# Changing a minibinder against 2-dehydro-3-deoxy-phosphogluconate aldolase

The target is 2-dehydro-3-deoxy-phosphogluconate aldolase.

Target sequence: MNKILKKLEQFGIVPVVVLEDDKDAALLAKALCDGGLACAEVTFRTAAAEESIRIMSEKFPEMVVGAGTVLTVEQVDRAVKAGAQFIVSPGFNPVVVKYCIDHEIPITPGVVTPSEMEQAIAMGLEVVKFFPAEPSGGLDMIKAVAAPYTTLRFMPTGGINPENIVPYLQYDKILACGGSWMVKGNLVARGDFDQITELTKEAVSLVYSAREVK

Starting binder: ITLKEYFKVIKRYKEARERIAASGGDNDEAEKFLKEEFKKFLKMFLEYLKRKRRNGDDDDDDDDQ

The two are predicted to dock like this:
Amino acid sequence: MNKILKKLEQFGIVPVVVLEDDKDAALLAKALCDGGLACAEVTFRTAAAEESIRIMSEKFPEMVVGAGTVLTVEQVDRAVKAGAQFIVSPGFNPVVVKYCIDHEIPITPGVVTPSEMEQAIAMGLEVVKFFPAEPSGGLDMIKAVAAPYTTLRFMPTGGINPENIVPYLQYDKILACGGSWMVKGNLVARGDFDQITELTKEAVSLVYSAREVK
Amino acid sequence: ITLKEYFKVIKRYKEARERIAASGGDNDEAEKFLKEEFKKFLKMFLEYLKRKRRNGDDDDDDDDQ
Repeated sequence: MNKILKKLEQFGIVPVVVLEDDKDAALLAKALCDGGLACAEVTFRTAAAEESIRIMSEKFPEMVVGAGTVLTVEQVDRAVKAGAQFIVSPGFNPVVVKYCIDHEIPITPGVVTPSEMEQAIAMGLEVVKFFPAEPSGGLDMIKAVAAPYTTLRFMPTGGINPENIVPYLQYDKILACGGSWMVKGNLVARGDFDQITELTKEAVSLVYSAREVK
Repeated sequence: ITLKEYFKVIKRYKEARERIAASGGDNDEAEKFLKEEFKKFLKMFLEYLKRKRRNGDDDDDDDDQ
């Protein structure tokens, strides 16, 4: 398994970040690192994404920074040039996935159906994003589909929160979970980075607890 | 138990594990007892979450990819 994906597994949670302004990138990265999650998936939903990735990668070289909501090869190139170490897409686009594989760029494309999972397996992927996790049946659905796909592990994202994440983390086919509760836009907009750090510390303790008695 | 209570249990568990480790010697029985007690609290937390989900609590979580 890829070295970057092993680091994400160690963290157990990948903060999914939407930044409106790249001036907040360094403060957000510091808050996450201080809280114990030196990783982030910065989404391409805003114009600030590319520069935010660059700021985080340059100022926090130990942080594992990736790009989310990546829909095109051009966006892959922009993200990687800015310092992104992994790519996340909401769905399975074979053109984007093959490009990442051919250039040795870690990618976790979103899947929810057996057909998408089988396509990911056929292209040699070991880890996929399960998205949107809770609306699609959550952990019960993952357990139901995982039996025939013994080579796949999952990164559930969508509806993950402190009240449902522990059972996910206890299932051995879950690599890590994506979540945004510790980096919600209103916390960033208010400049409440102390609260972001505290929520991050709480998230780390949930990972610890889930894995301690697994 | 509730989420806030569960965070307190996690903290107390970690502190107890650190005290056992700092005491030295063979701590197998103490660690086994402590882990079994923690499992009981985890079970109560998971049961609370099941009841909360059946009651239809809405969660305003971000549905990012």

All structures and outcomes here are computational predictions about the interface, not measurements.

## L46W

Problem: What's the verdict on L46W, in the binder's second helix?

Solution: Unfavourable, with much weaker predicted binding. L46 rests against target V166 and P167, whereas the tryptophan variant cannot be placed reliably. The indole may be too bulky here. The starting design remains the parent, the best so far and the basis for the next variant.

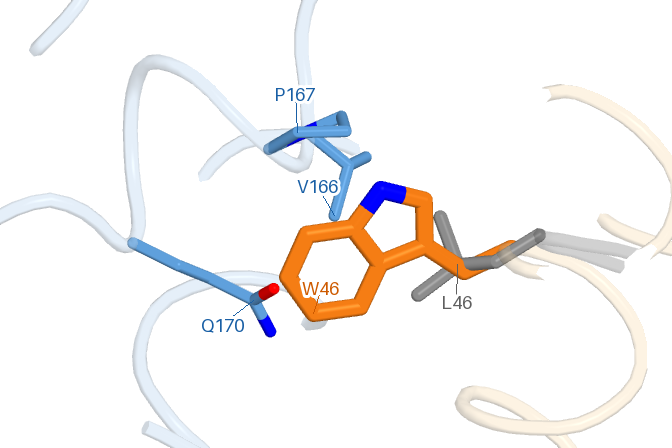
L46W beside target V166, P167 and Q170, with the old side chain gray, the new one orange and target residues blue. Dashes in these pictures mark polar contacts in a single prediction; the text goes by what most predictions agree on, which may be fewer bonds.

## K14F/Q65F

Problem: Does K14F/Q65F hold the target more firmly than the parent does?

Solution: No, far less firmly, as modelled. K14, in the binder's first helix, lies against target Y208, and Q65, at its tail's tip, hydrogen-bonds to target T69. With both made phenylalanine, no dependable pose emerges. Losing polar groups may matter, but neither change can be blamed alone.

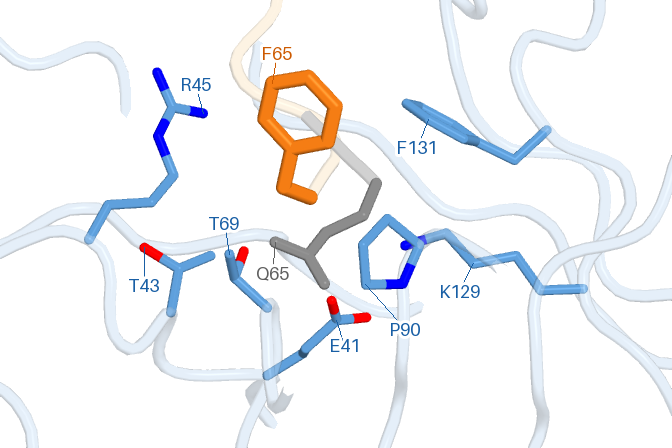
Q65F among target residues including E41, R45, T69 and K129.

## Y13T/D59P

Problem: Gain, loss or no change from Y13T/D59P?

Solution: A large predicted loss, with the pose left uncertain. Y13, in the binder's first helix, touches target Y208 and hydrogen-bonds to target E212, probably beyond threonine's reach. Binder D59 has no stable contact, though proline could constrain the tail.

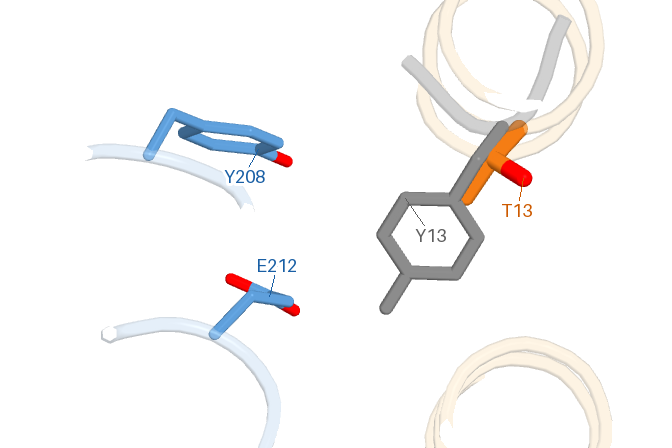
Y13T near target Y208 and E212, with the variant overlaid on the parent's pose.

## R17K/L42F

Problem: How does R17K/L42F fare compared with the parent?

Solution: It is predicted to fare better. Binder K17 keeps arginine's salt bridge to target E212. In the second helix, L42 touches only target V213, while F42 also reaches target V166 and Q170. Binder F45 gains contact with V166, and binder K35 loses its salt bridge to E212. The ring's wider reach plausibly helps, though its effect is not isolated. Both changes carry forward.

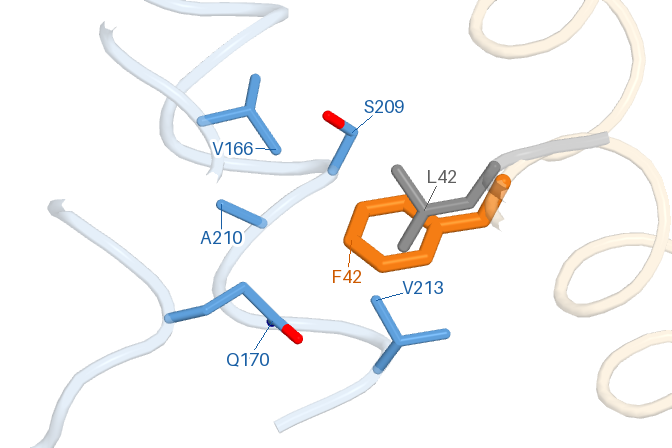
L42F beside target V166, Q170, S209, A210 and V213.

## F45W/L46V

Problem: Does F45W/L46V make this a better binder?

Solution: No, it is predicted to be a much worse one. The binder's F45 and L46 meet target V166 and P167 respectively, and neither replacement keeps a steady contact. Enlarging one side chain while shortening its neighbour may spoil the second helix's fit.

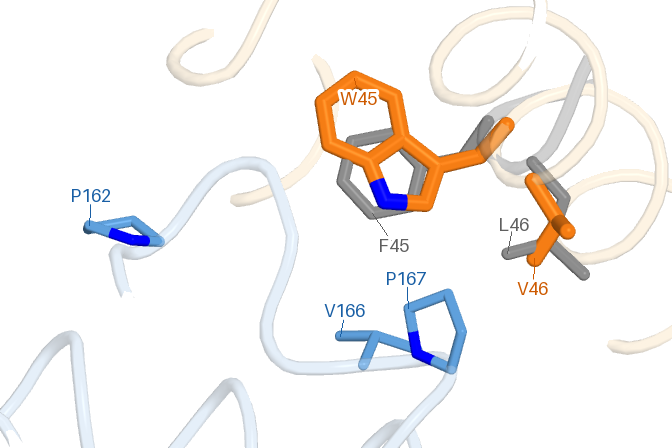
F45W and L46V near target P162, V166 and P167.

## Q65N

Problem: How would you rate Q65N for binding?

Solution: Neutral, most likely, going by the prediction. In this parent, binder Q65 touches target R45, and its backbone hydrogen-bonds to target K129. The shorter asparagine has no lasting contact, while binder K35 gains packing against target E212. The tail's tip seems to contribute little in this pose, and the parent stays.

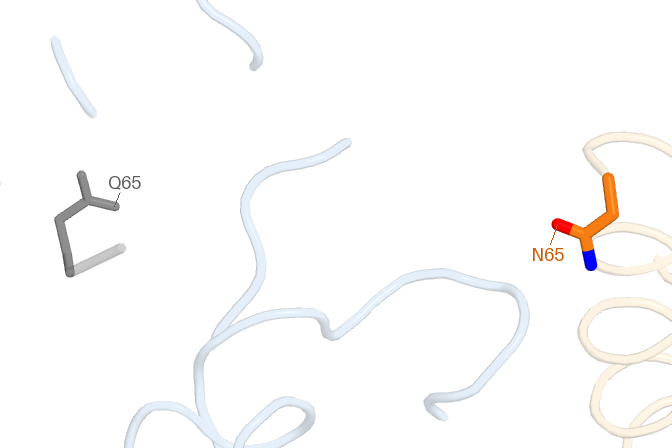
Q65N with the parent overlaid on the new pose and no target residue near enough to draw.

## K14M

Problem: What's the verdict on K14M?

Solution: Unfavourable, with far weaker computed binding. Methionine lies against target Y208 just as lysine does. Binder L46 loses target P167, while binder K35 and F42 gain packing with target E212 and A210 respectively. These contacts do not explain so large a drop.

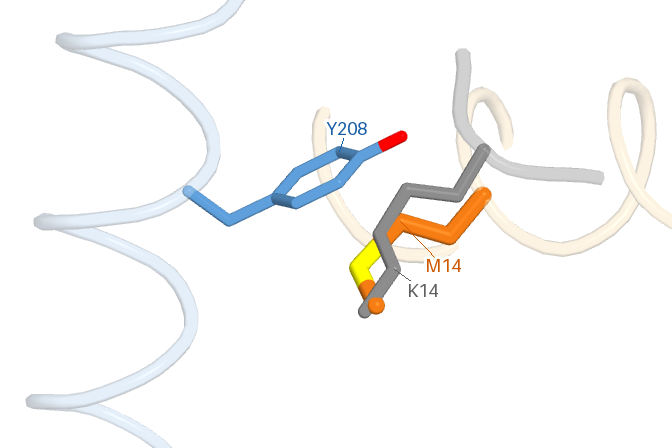
K14M beside target Y208.

## Y6F/F42L

Problem: Does Y6F/F42L leave the target bound more firmly?

Solution: No, less firmly, in the prediction. Lacking tyrosine's hydroxyl, F6 in the binder's first helix keeps target L206 but loses both packing and a hydrogen bond with target S209. Binder L42 keeps target V166 and V213 but not Q170. The pose shifts, and binder L46 replaces F45 against V166. Either change could be responsible.

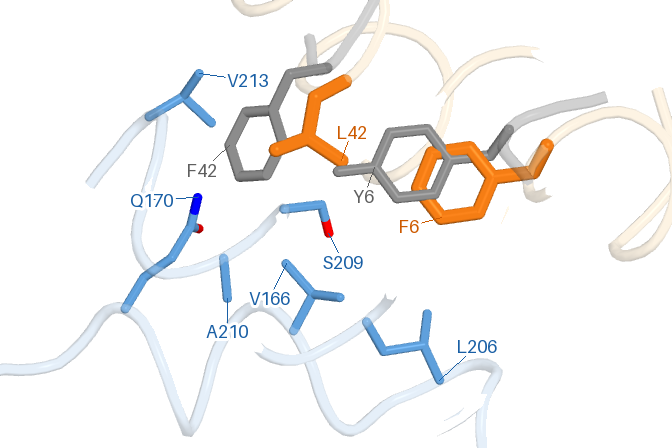
Y6F and F42L among target residues including V166, Q170, L206 and S209.

## K17G/D63N

Problem: Gain, loss or no change from K17G/D63N?

Solution: A large computed loss, with no trustworthy placement. In the parent, K17 pairs with target E212, and tail residue D63 hydrogen-bonds to target S180. Glycine cannot form that salt bridge and may loosen the helix, while asparagine removes a tail charge. Their shares are unknown.

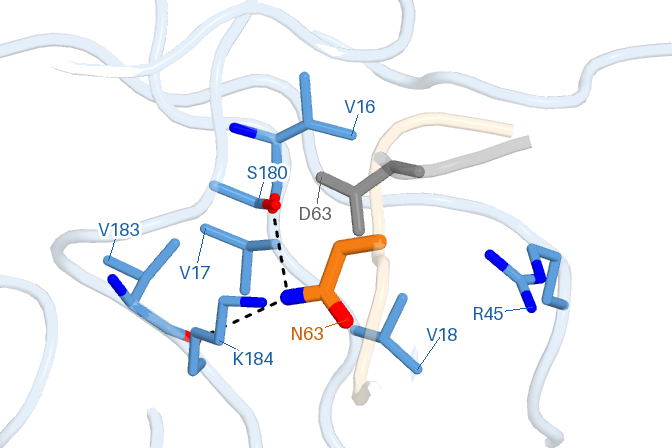
D63N among target residues including R45, S180 and K184.

## K35Y

Problem: How does K35Y fare against the target?

Solution: About as well as the parent, by prediction. In the binder's second helix, K35 hydrogen-bonds to the backbone of target E212, and tyrosine bonds to that of target K214 instead. One bond may stand in for the other. The change is not kept.

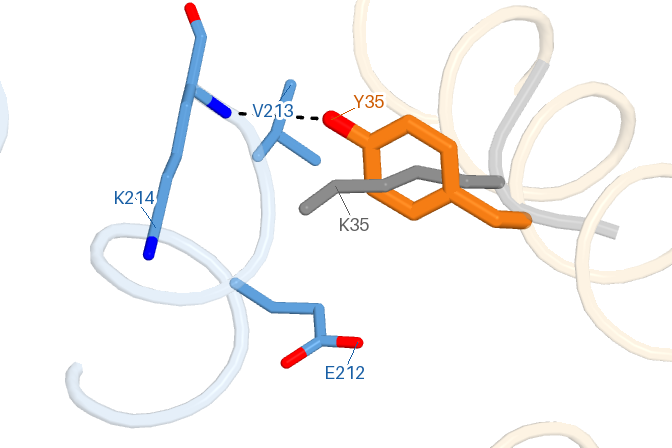
K35Y beside target E212, V213 and K214.

## K14W

Problem: Does K14W make this a better binder?

Solution: No, predicted binding is about the same. Tryptophan keeps lysine's contact with target Y208, reaches target E212 and hydrogen-bonds to target S209. However, binder Y6 loses its own bond to S209 and its packing with target L206, and binder L3 leaves target P162. Gains and losses appear to cancel, and K14 stays.

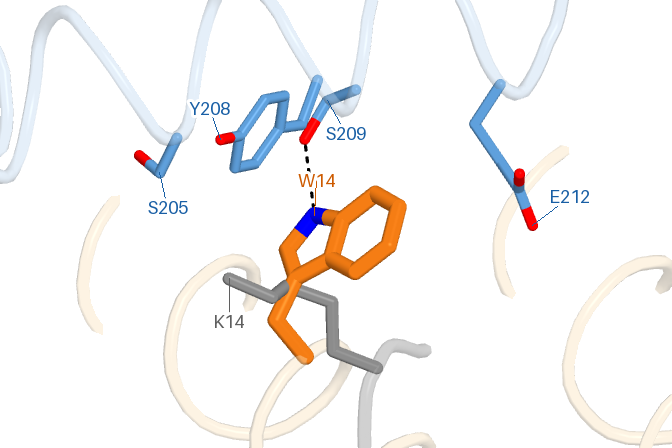
K14W beside target S205, Y208, S209 and E212.

## I10S

Problem: How does I10S rate as a change to binding?

Solution: Very harmful, the prediction suggests. I10, in the binder's first helix, covers target S205 and S209, and the serine variant finds no convincing pose. Although those partners are polar, the site probably needs isoleucine's nonpolar bulk.

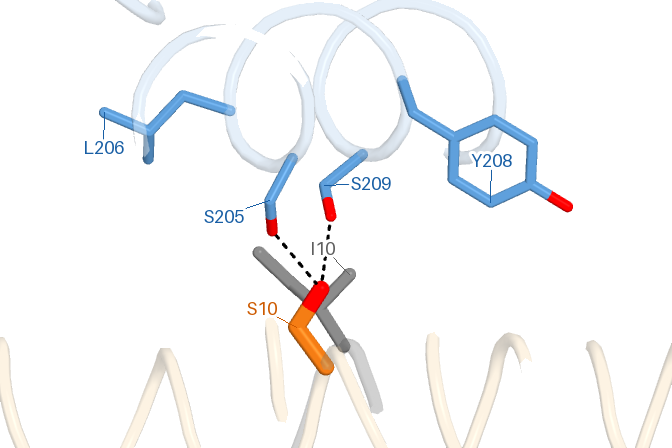
I10S near target S205, L206, Y208 and S209.

## K17Y/K35P

Problem: What's the verdict on K17Y/K35P?

Solution: Unfavourable, with much weaker expected binding and no reliable pose. Both binder lysines engage target E212, K17 through a salt bridge and K35 through a hydrogen bond to its backbone. Tyrosine lacks the charge and proline may distort the second helix, so either could hurt.

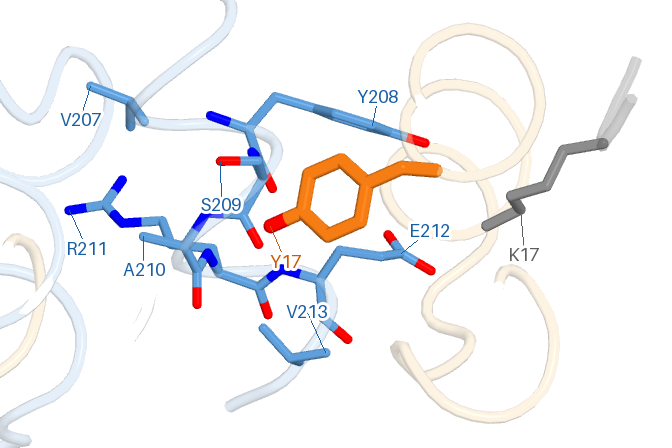
K17Y near target residues V207 to V213, with the variant overlaid on the parent's pose.

## Y6F

Problem: Does Y6F alone hold the target more firmly than the parent does?

Solution: No, far less firmly, as computed. Binder F6 again keeps target L206 and loses target S209. Binder F42, F45 and L46 also lose target Q170, V166 and P167 respectively, although F42 picks up target S209 and A210. Only a hydroxyl is removed, suggesting that its bond to S209 helps seat the binder.

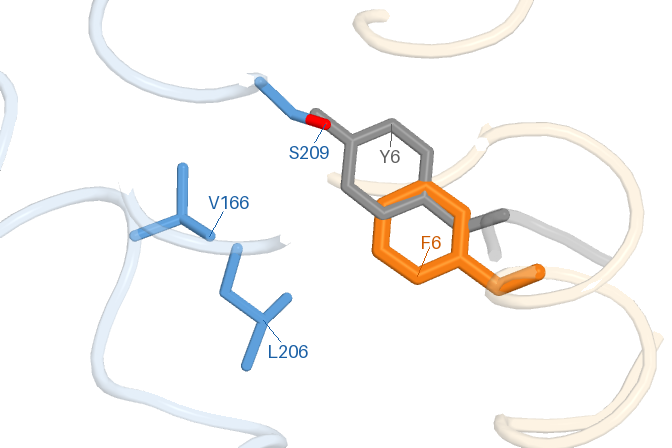
Y6F near target V166, L206 and S209.

## F45Y

Problem: Gain, loss or no change from F45Y?

Solution: A predicted gain. Binder F45 touches target V166, whereas Y45 hydrogen-bonds to target S205. The pose shifts: binder L3 moves from target P162 to E198, K201 and E202, and binder Y6 gives up packing with target L206 and S209. The added hydroxyl may favour this new seating. The variant becomes the parent.

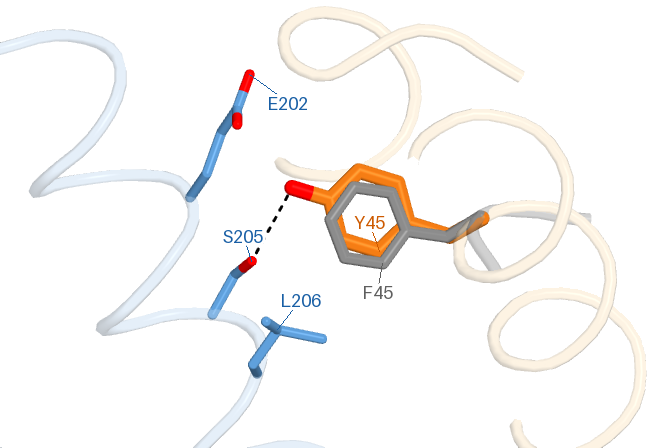
F45Y near target E202, S205 and L206, with the old binder overlaid on the new pose.

## Y45Q/Q65Y

Problem: How does Y45Q/Q65Y fare compared with the parent?

Solution: It fares far worse in the prediction. Binder Q45 loses tyrosine's bond to target S205 and finds no steady partner. The parent's Q65 hydrogen-bonds to target E41 and T69, while Y65 instead lies against target F131, P132, P135 and G158, its backbone bonding to target R45. The lost helix contact, the displaced tail or both may be the cause.

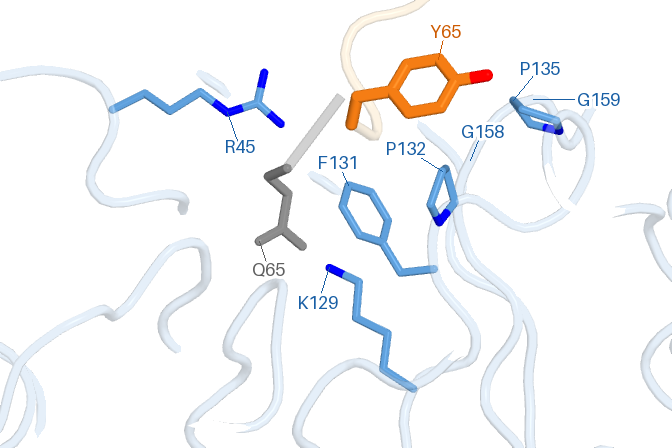
Q65Y among target residues including R45, F131, P132 and P135.

## F7H/Q65N

Problem: Does F7H/Q65N make this a better binder?

Solution: Yes, it is predicted to. In the first helix, H7 keeps phenylalanine's contact with target K201 and adds a hydrogen bond to target S205. Binder Y45 now rests on S205 and bonds to the backbone of target E202. Binder N65 bonds to target E41 and K129, touching target T69 without glutamine's bonds to it. Histidine's polar ring plausibly helps, but Q65N was neutral only in a different parent and pose, so the credit cannot be divided. Both changes are kept.

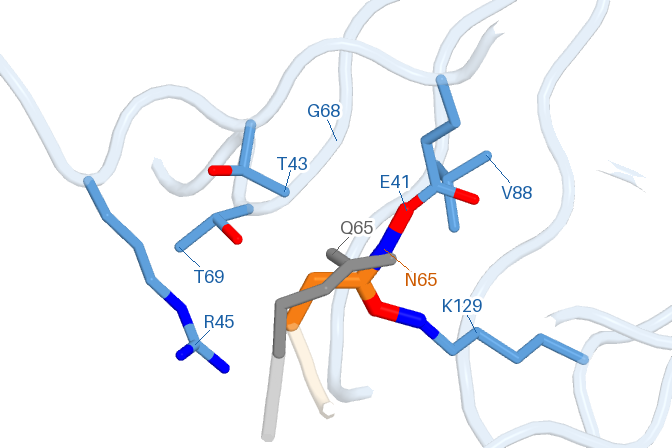
Q65N among target residues including E41, T69 and K129.

## What this target wants from a binder

The best design overall carries F7H/R17K/L42F/F45Y/Q65N. It is predicted to bind far better than the start, with a confidently modelled interface.

Final binder: ITLKEYHKVIKRYKEAKERIAASGGDNDEAEKFLKEEFKKFFKMYLEYLKRKRRNGDDDDDDDDN

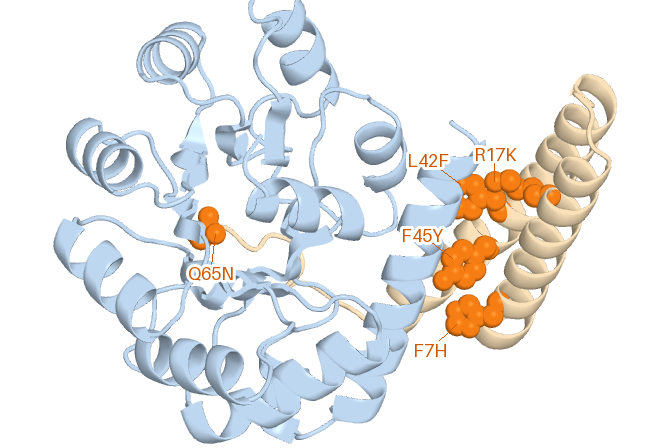
The final complex, with the target pale blue, the binder pale orange and side chains that differ from the start as orange spheres.

The predictions favour two binder helices lying along the target helix from E198 to V213. Packing comes from a bulky nonpolar residue at binder position 10 and phenylalanines at 38 and 42. Polar rings suit the target's serines: binder Y6 bonds to target S209, while binder H7 and Y45 meet target S205. Target E212 takes a hydrogen bond from binder Y13 and a salt bridge from binder K17.

In the parents tested, binder position 14 accepts lysine or tryptophan but not methionine, 35 accepts lysine or tyrosine, and 65 accepts either amide.

The predictions argue against removing the binder's Y6 hydroxyl, shrinking I10 to serine or putting tryptophan at 46. Glycine or proline in the helices, and tryptophan or glutamine at 45, also look risky, though each appears only alongside another change.